Tuning a helical minibinder against A-kinase anchor protein 6-like

The starting design is a 63-residue minibinder whose two helices, joined by a loop, lie along a mostly helical surface of A-kinase anchor protein 6-like from Neognathae.

Target sequence, possibly a single domain: EFVSKLDELIHWLNEAMETTENWTPPKAETDSLKLYLETHLSFKLNVDSHCALKEAVVEEGRQLLELIVSQKSGLKDMLQMIASQWKELQRQIKRQHSWILRALDIIKAEILATDVSAEDEEGTGSPK

Starting design: SEEKEREIRKISSLIRFVRRFMKQIKEALKEGGGEDKEFYRELLEELKEFLKVLLKARKKLKQ

Here is the predicted structure of the unmutated complex.
């Protein structure tokens, strides 16, 4: 049961980590941003849905380590790897989140610049 | 003009998308934990501001 949970989590973590390796910033264009937002939320929700599994594996593994007196075991190394990869997933999601916020700011600024141009045309731009 | 109408339709489509996406984030906030709530709140606030800019831009196009 523990081994089954551990195997499931490790396989999922490998797939999730591989997915993040291909991430690039979104283009500051509406169609690009729409797709990126949907993908970002979907991935974040998928990661969140595995939080209970991760917590169960870590807690059960920690309890097993307390029973093993002398062995600095592969289990300890594996639990450390899980913690490290989970932390890295969160870091990559935050990085992607920051890219989204930047793209939103750029698009927003472009829209506002059009409004300023319209006001400038009213005041300064038309004749000549 | 046809170009002005096309731009209004594009902005309207984007407004609908943003509203729908914000609803999804609000649902995720009900499910999330402390750190997850901060993540979703920050995104939601940025989308609210984006929506305000979109609505203003559409209003000007319709004038």
């Amino acid at each position: 049961e523990f081994v089954s949970k551990l195997d499931e989590l490790i396989h999922w973590l490998n797939e999730a980590m591989e997915t993040t390796e291909n991430w690039t910033p979104p283009k500051a264009e509406t169609d690009s941003l729409k797709l990126y937002l949907e993908t970002h939320l979907s991935f974040k929700l998928n990661v969140d849905s595995h939080c209970a599994l991760k917590e169960a594996v870590v807690e059960e593994g920690r309890q097993l380590l307390e029973l093993i007196v002398s062995q600095k075991s592969g289990l300890k190394d594996m639990l450390q790897m899980i913690a490290s990869q989970w932390k890295e997933l969160q870091r990559q999601i935050k990085r992607q989140h920051s890219w989204i916020l930047r793209a939103l700011d750029i698009i927003k600024a472009e829209i506002l610049a059009t409004d300023v141009s319209a006001e400038d045309e009213e005041g300064t731009g038309s004749p000549k | 003009s046809e170009e002005k109408e096309r731009e209004i339709r594009k902005i309207s489509s984007l407004i609908r998308f943003v509203r729908r996406f914000m609803k999804q984030i609000k649902e995720a906030l009900k499910e999330g934990g402390g750190e997850d709530k901060e993540f979703y709140r920050e995104l939601l606030e940025e989308l609210k501001e984006f929506l305000k800019v979109l609505l203003k831009a559409r209003k000007k196009l319709k004038q």

The binder's first helix rests against the target from Thr30 to Leu41. Its second helix begins near target Lys44 and runs past His97, Leu104 and Ile111. Every structure and binding effect here is inferred by computation, not observed. Each variant is made from, and compared with, the best design so far, called the incumbent.

What happens on changing glutamate 42 to proline, phenylalanine 50 to tyrosine and alanine 57 to methionine? Glu42 hydrogen-bonds to target His97, Phe50 lies against target Leu104, Ile107 and Lys108, and Ala57 grazes target Ile111.

Result: Computed binding goes down sharply. Met57 meets target Ile111, but Pro42 loses the hydrogen bond and Tyr50 leaves target Lys108. Proline may also distort the second helix.

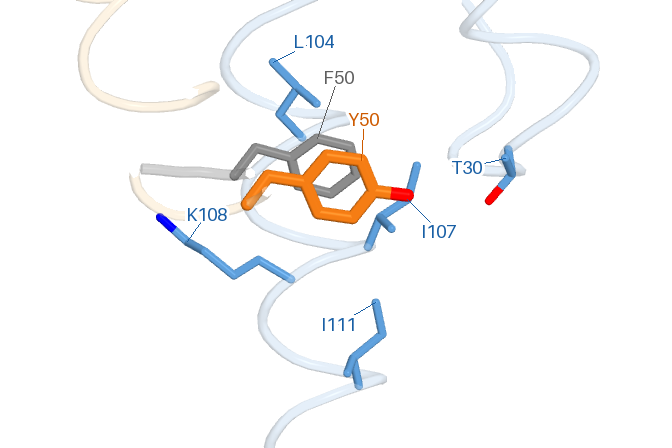
Phenylalanine 50 to tyrosine near target Leu104, Ile107 and Lys108, with the old side chain gray, the new one orange and target residues blue. Throughout, dashed lines are the polar contacts of just the one model drawn; the description keeps to bonds found in a majority of the models.

What about tyrosine 40 to asparagine with leucine 47 to phenylalanine? Tyr40 rests on target Lys44 and hydrogen-bonds to target Asp48, while Leu47 touches target Leu104.

Result: The pair is predicted to be very harmful. Phe47 reaches target Leu37 as well as Leu104, but the short Asn40 loses the hydrogen bond and most of the packing, which is the likelier cause.

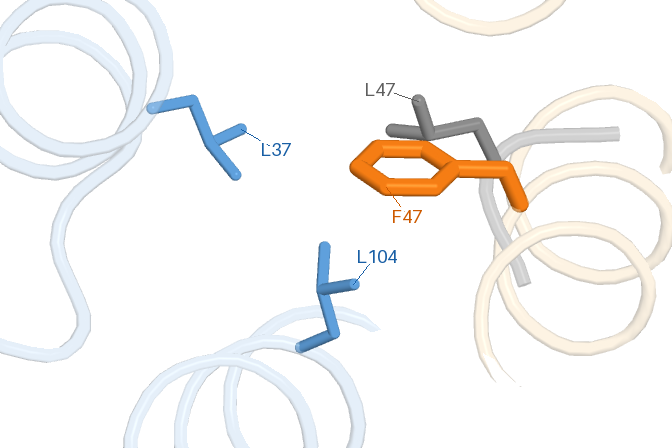
Leucine 47 to phenylalanine, with target Leu37 and Leu104.

How do leucine 54 to phenylalanine and lysine 60 to proline fare? Leu54 brushes target Ile111, and Lys60 touches target Asp115 and pairs with target Glu119.

Result: Computed binding goes far down. Phe54 sits against target Ile111, Pro60 has no lasting contact, and the binder shifts. Proline may disturb the helix end, or the ring may fit poorly.

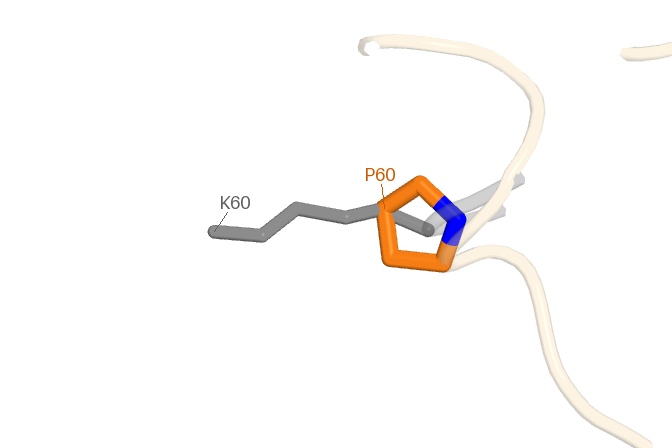
Lysine 60 to proline, with the old binder laid onto the new pose.

What follows from serine 13 to alanine, tyrosine 40 to histidine and leucine 43 to arginine? Ser13 grazes target Lys34, Tyr40 engages target Lys44 and Asp48, and Leu43 leans on target His97.

Result: This variant is predicted to be very harmful, and it cannot be placed reliably on the target. No contacts are available to explain why.

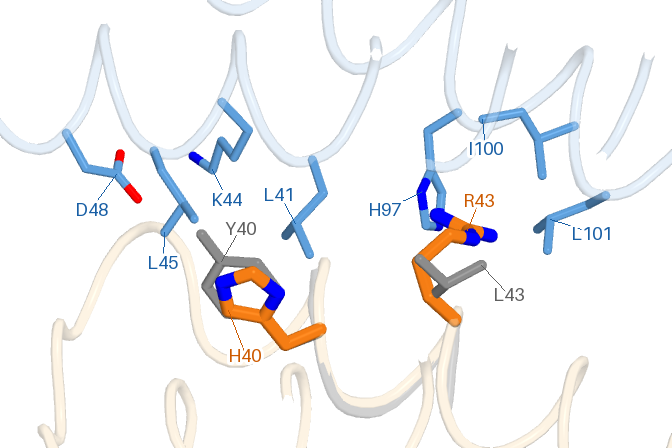
Leucine 43 to arginine and tyrosine 40 to histidine, laid onto the earlier pose near target Lys44, Asp48 and His97.

What if glutamate 42 to proline and phenylalanine 50 to tyrosine come on their own? Glu42 contacts target His97 and Leu101, and Phe50 covers the patch around target Leu104.

Result: Computed binding goes down, though less than with Met57 included, so methionine apparently adds harm in that setting. Tyr50 keeps the old partners, while Pro42 loses its hydrogen bond. Proline is the natural suspect, but the two replacements are never separated.

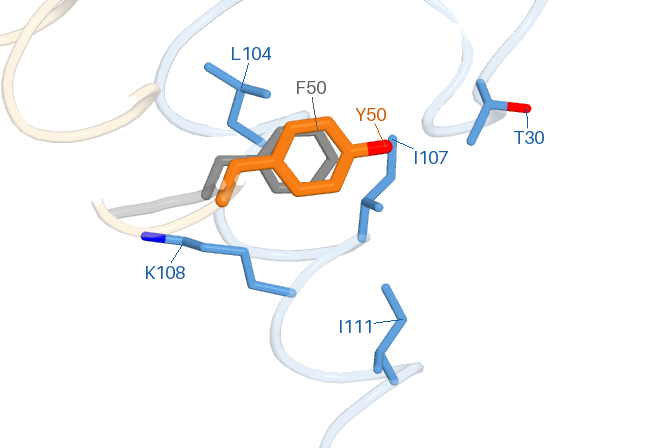
Phenylalanine 50 to tyrosine beside target Leu104, Ile107 and Lys108.

How does the design respond to glutamate 7 to phenylalanine, phenylalanine 39 to tyrosine and alanine 57 to lysine? Glu7 has no stable partner, Phe39 nestles among target His40, Lys44, Ile93 and His97, and Ala57 just reaches target Ile111.

Result: Computed binding goes up, and this variant becomes the incumbent. Phe7 covers target Ile111, Thr114 and Val116. Tyr39 keeps the ring's packing and adds a hydrogen bond to target His40, and Lys57 hydrogen-bonds to the target backbone at Ile111 and Thr114. Any of these could contribute.

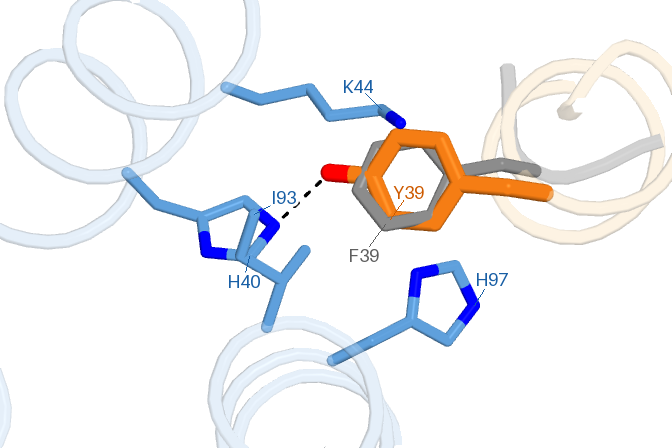
Phenylalanine 39 to tyrosine among target His40, Lys44, Ile93 and His97.

What comes of phenylalanine 17 to glutamine, leucine 43 to threonine and valine 53 to tryptophan? Phe17 lies across target Lys34, Leu37 and Glu38, Leu43 meets target His97, and Val53 touches target Lys108 and Leu112.

Result: Computed binding goes down steeply, and the binder moves. Gln17 hydrogen-bonds to the backbone of target Thr30 but leaves target Leu37 and Glu38, Thr43 disengages, and Trp53 adds target Ile111. Lost hydrophobic packing is a plausible cause, as is tryptophan's bulk.

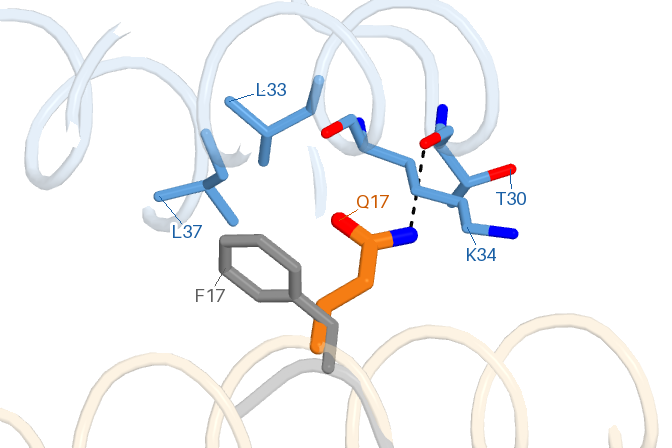
Phenylalanine 17 to glutamine near target Thr30, Lys34 and Leu37, with the old binder laid onto the new pose.

What do lysine 4 to arginine and alanine 28 to glycine do? Lys4 rests on target Val116, and Ala28 skims target Leu45.

Result: They are predicted to be harmless, and the incumbent stays. Both new residues keep the old contacts, which probably explains the tie.

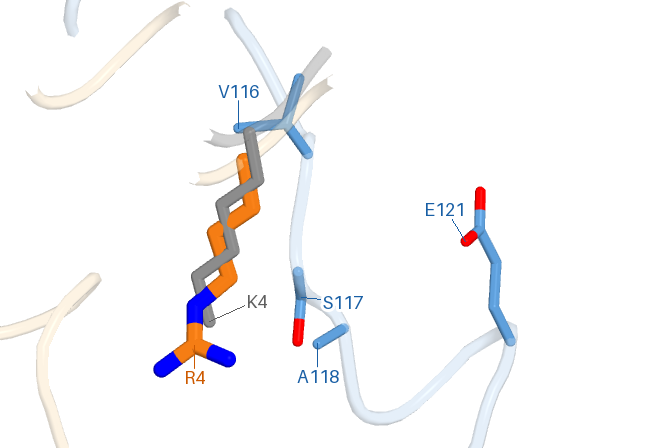
Lysine 4 to arginine near target Val116 and Glu121.

How about lysine 10 to asparagine and arginine 20 to lysine? Lys10 touches target Thr30, and Arg20 forms a salt bridge with target Glu38.

Result: Computed binding holds level, and neither replacement is kept. Both contacts disappear, suggesting that they contribute little.

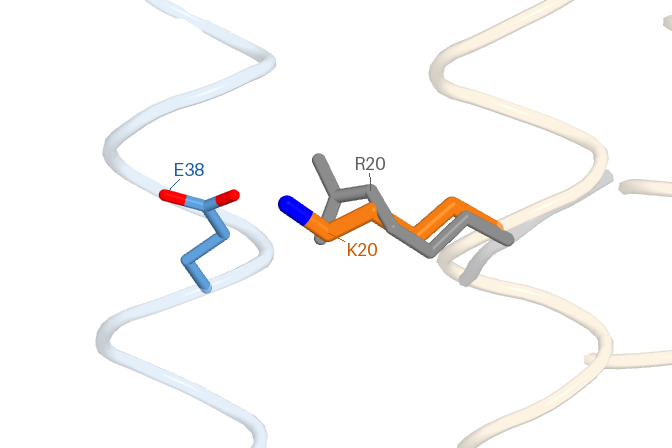
Arginine 20 to lysine, with target Glu38.

What is the effect of lysine 4 to glutamate with leucine 47 to phenylalanine? The old residues touch target Val116 and Leu104, respectively.

Result: The pair is predicted to be harmless but is not adopted. Glu4 stays on target Val116 despite the reversed charge, and Phe47 again adds target Leu37. This tolerance points to Asn40 as the problem in the earlier Phe47 variant.

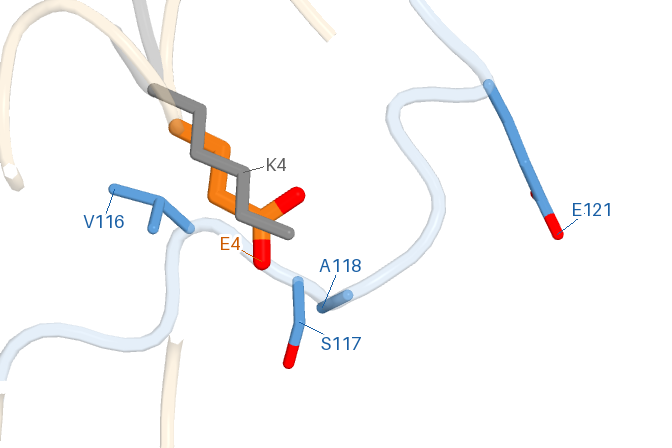
Lysine 4 to glutamate near target Val116 and Glu121.

Where do phenylalanine 17 to tyrosine and lysine 57 to arginine lead? Phe17 spans target Lys34, Leu37 and Glu38, and Lys57 bonds to the backbone of target Ile111 and Thr114.

Result: Computed binding is about unchanged, so the incumbent stands. Tyr17 lies against target Lys34 and Glu38 and hydrogen-bonds to both, while Arg57 preserves the backbone bonds. Each seems able to do its predecessor's job.

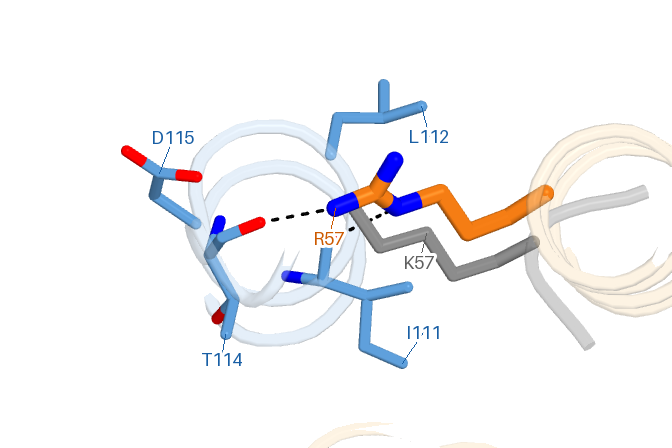
Lysine 57 to arginine beside target Ile111 and Thr114.

What happens with phenylalanine 7 to methionine, leucine 14 to glutamate and glutamate 42 to leucine? Phe7 covers target Ile111, Thr114 and Val116, Leu14 grazes target Thr30, Lys34 and Ile111, and Glu42 rests on target His97 and Leu101.

Result: The set is predicted to be harmless and is not carried forward. Met7 loses steady contact, Glu14 meets target Thr30 near the like-charged target Asp31, and Leu42 keeps target His97. The ring at position 7 appears dispensable.

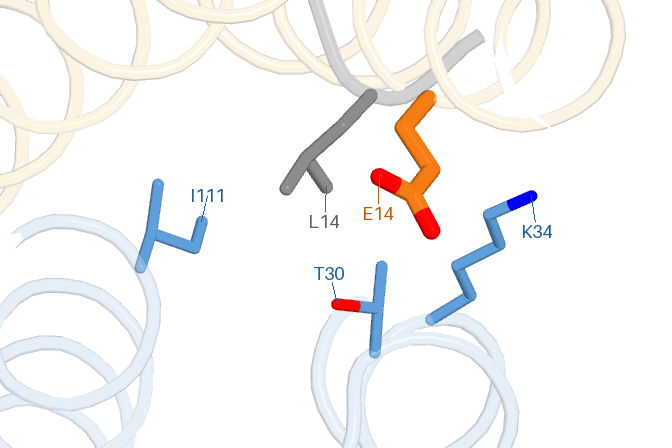
Leucine 14 to glutamate, with target Thr30, Lys34 and Ile111.

And lysine 4 to threonine, phenylalanine 7 to valine and phenylalanine 17 to glutamate? Lys4 and Phe7 both touch the target loop at Val116, while Phe17 sits over target Lys34, Leu37 and Glu38.

Result: Computed binding goes down. Thr4 and Val7 let go of the target, and Glu17 leaves target Leu37 and brings negative charge near target Glu38. Since positions 4 and 7 tolerate other replacements, Glu17 is the likeliest cause.

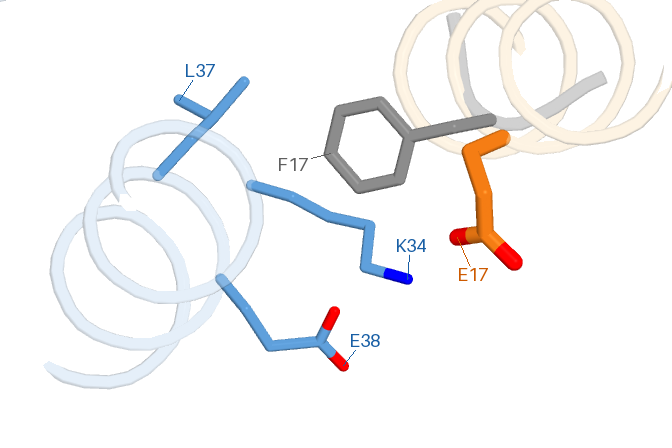
Phenylalanine 17 to glutamate beside target Lys34, Leu37 and Glu38.

How do serine 13 to histidine and glutamate 49 to tyrosine turn out? Ser13 hydrogen-bonds to target Lys34, and Glu49 brushes target Lys108.

Result: Computed binding hardly moves, and the incumbent remains. His13 loses the hydrogen bond, while Tyr49 settles against target Lys108. The effects may be small or may cancel.

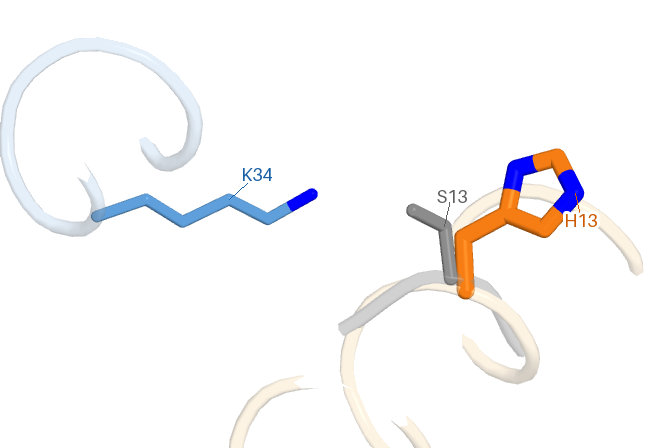
Serine 13 to histidine, with target Lys34.

What about leucine 14 to aspartate and leucine 47 to isoleucine? Leu14 lightly contacts target Thr30, Lys34 and Ile111, and Leu47 leans on target Leu104.

Result: The pair is predicted to be helpful and gives the new incumbent. Asp14 forms a salt bridge with target Lys34, binder Lys10 forms one with target Asp31, and Ile47 switches to target Leu37. The charge pairing may outweigh the like charges it brings together, though isoleucine's fit could also matter.

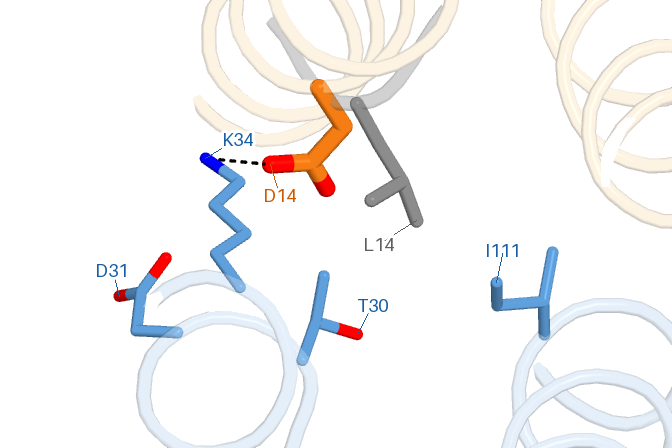
Leucine 14 to aspartate near target Thr30, Asp31 and Lys34.

What follows from glutamate 35 to leucine, glutamate 49 to methionine and phenylalanine 50 to aspartate? Glu35, in the binder's loop, lies near target Glu55, Glu49 skims target Lys108, and Phe50 covers target Leu104, Ile107, Lys108 and Ile111.

Result: Computed binding goes down. Leu35 reaches target Asp48, and Met49 stays marginal. Asp50 gains a salt bridge with target Lys108 but abandons both target isoleucines, probably a poor trade on so hydrophobic a patch.

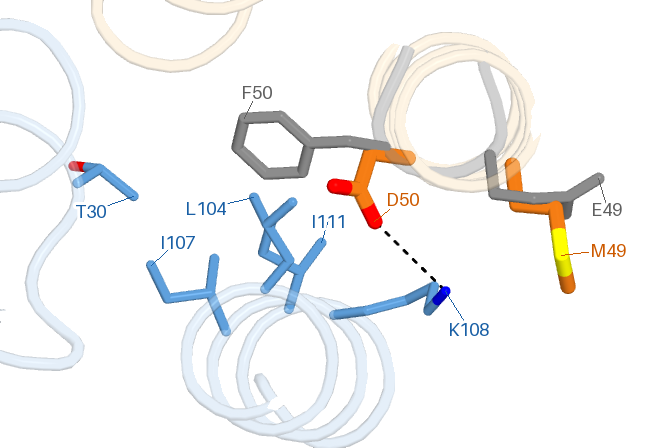
Phenylalanine 50 to aspartate and glutamate 49 to methionine near target Leu104, Ile107, Lys108 and Ile111.

What comes of lysine 4 to arginine, phenylalanine 21 to alanine and leucine 43 to serine? Lys4 touches target Val116, Phe21 lies on target Leu37, Glu38 and Leu41, and Leu43 now only grazes target His97.

Result: The combination is predicted to be very harmful. Arg4 disengages and Ala21 scarcely reaches the target leucines, although Ser43 hydrogen-bonds to target His97. Removing two large hydrophobic side chains probably costs more than that bond returns.

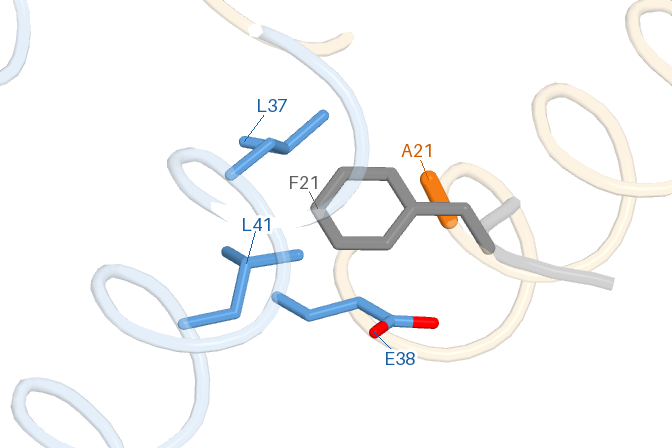
Phenylalanine 21 to alanine, with target Leu37, Glu38 and Leu41.

How does phenylalanine 21 to alanine fare alongside glutamate 46 to arginine? Phe21 covers target Leu37, Glu38 and Leu41, while Glu46 hydrogen-bonds to target His97 and touches target Leu101.

Result: Computed binding goes down. Arg46 gains a salt bridge with target Asp105 and a bond to the backbone of target Leu101, but Ala21 merely brushes target Leu37. The missing ring again seems responsible.

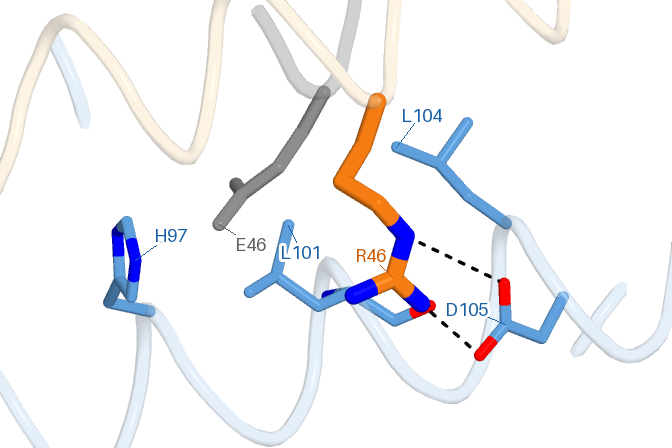
Glutamate 46 to arginine near target His97, Leu101 and Asp105.

The best design overall carries Phe7, Asp14, Tyr39, Ile47 and Lys57. Its interface is confidently modelled, and its computed binding is above that of the start.

Final design: SEEKERFIRKISSDIRFVRRFMKQIKEALKEGGGEDKEYYRELLEEIKEFLKVLLKKRKKLKQ

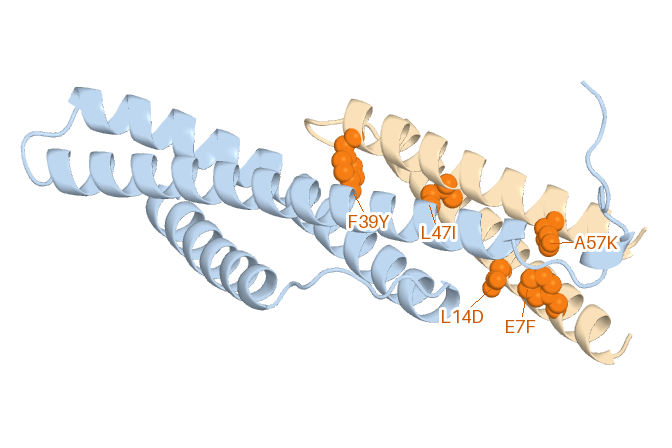
The whole final complex, with the target pale blue, the binder pale orange and side chains that differ from the start as orange spheres.

The predictions favor a binder built around aromatic side chains, although replacements come in groups and individual roles remain inferences. Phenylalanine or tyrosine at 17 and phenylalanine at 21 cover the target from Lys34 to Leu41. Tyrosines at 39 and 40 combine packing with hydrogen bonds to target His40 and Asp48, and Phe50 covers the patch around target Leu104. Around these, the predictions favor leucine at 43, a hydrophobic residue such as isoleucine at 47, aspartate at 14 facing target Lys34, and lysine or arginine at 57 to reach the target backbone.

Binder positions 4, 7, 13 and 20 appear more forgiving. The predictions argue against proline in the second helix, small or non-aromatic polar residues at 17, 21 and 50, asparagine or histidine at 40, and polar residues at 43. In these variants, a new hydrogen bond or salt bridge does not make up for a lost ring at the center of the interface.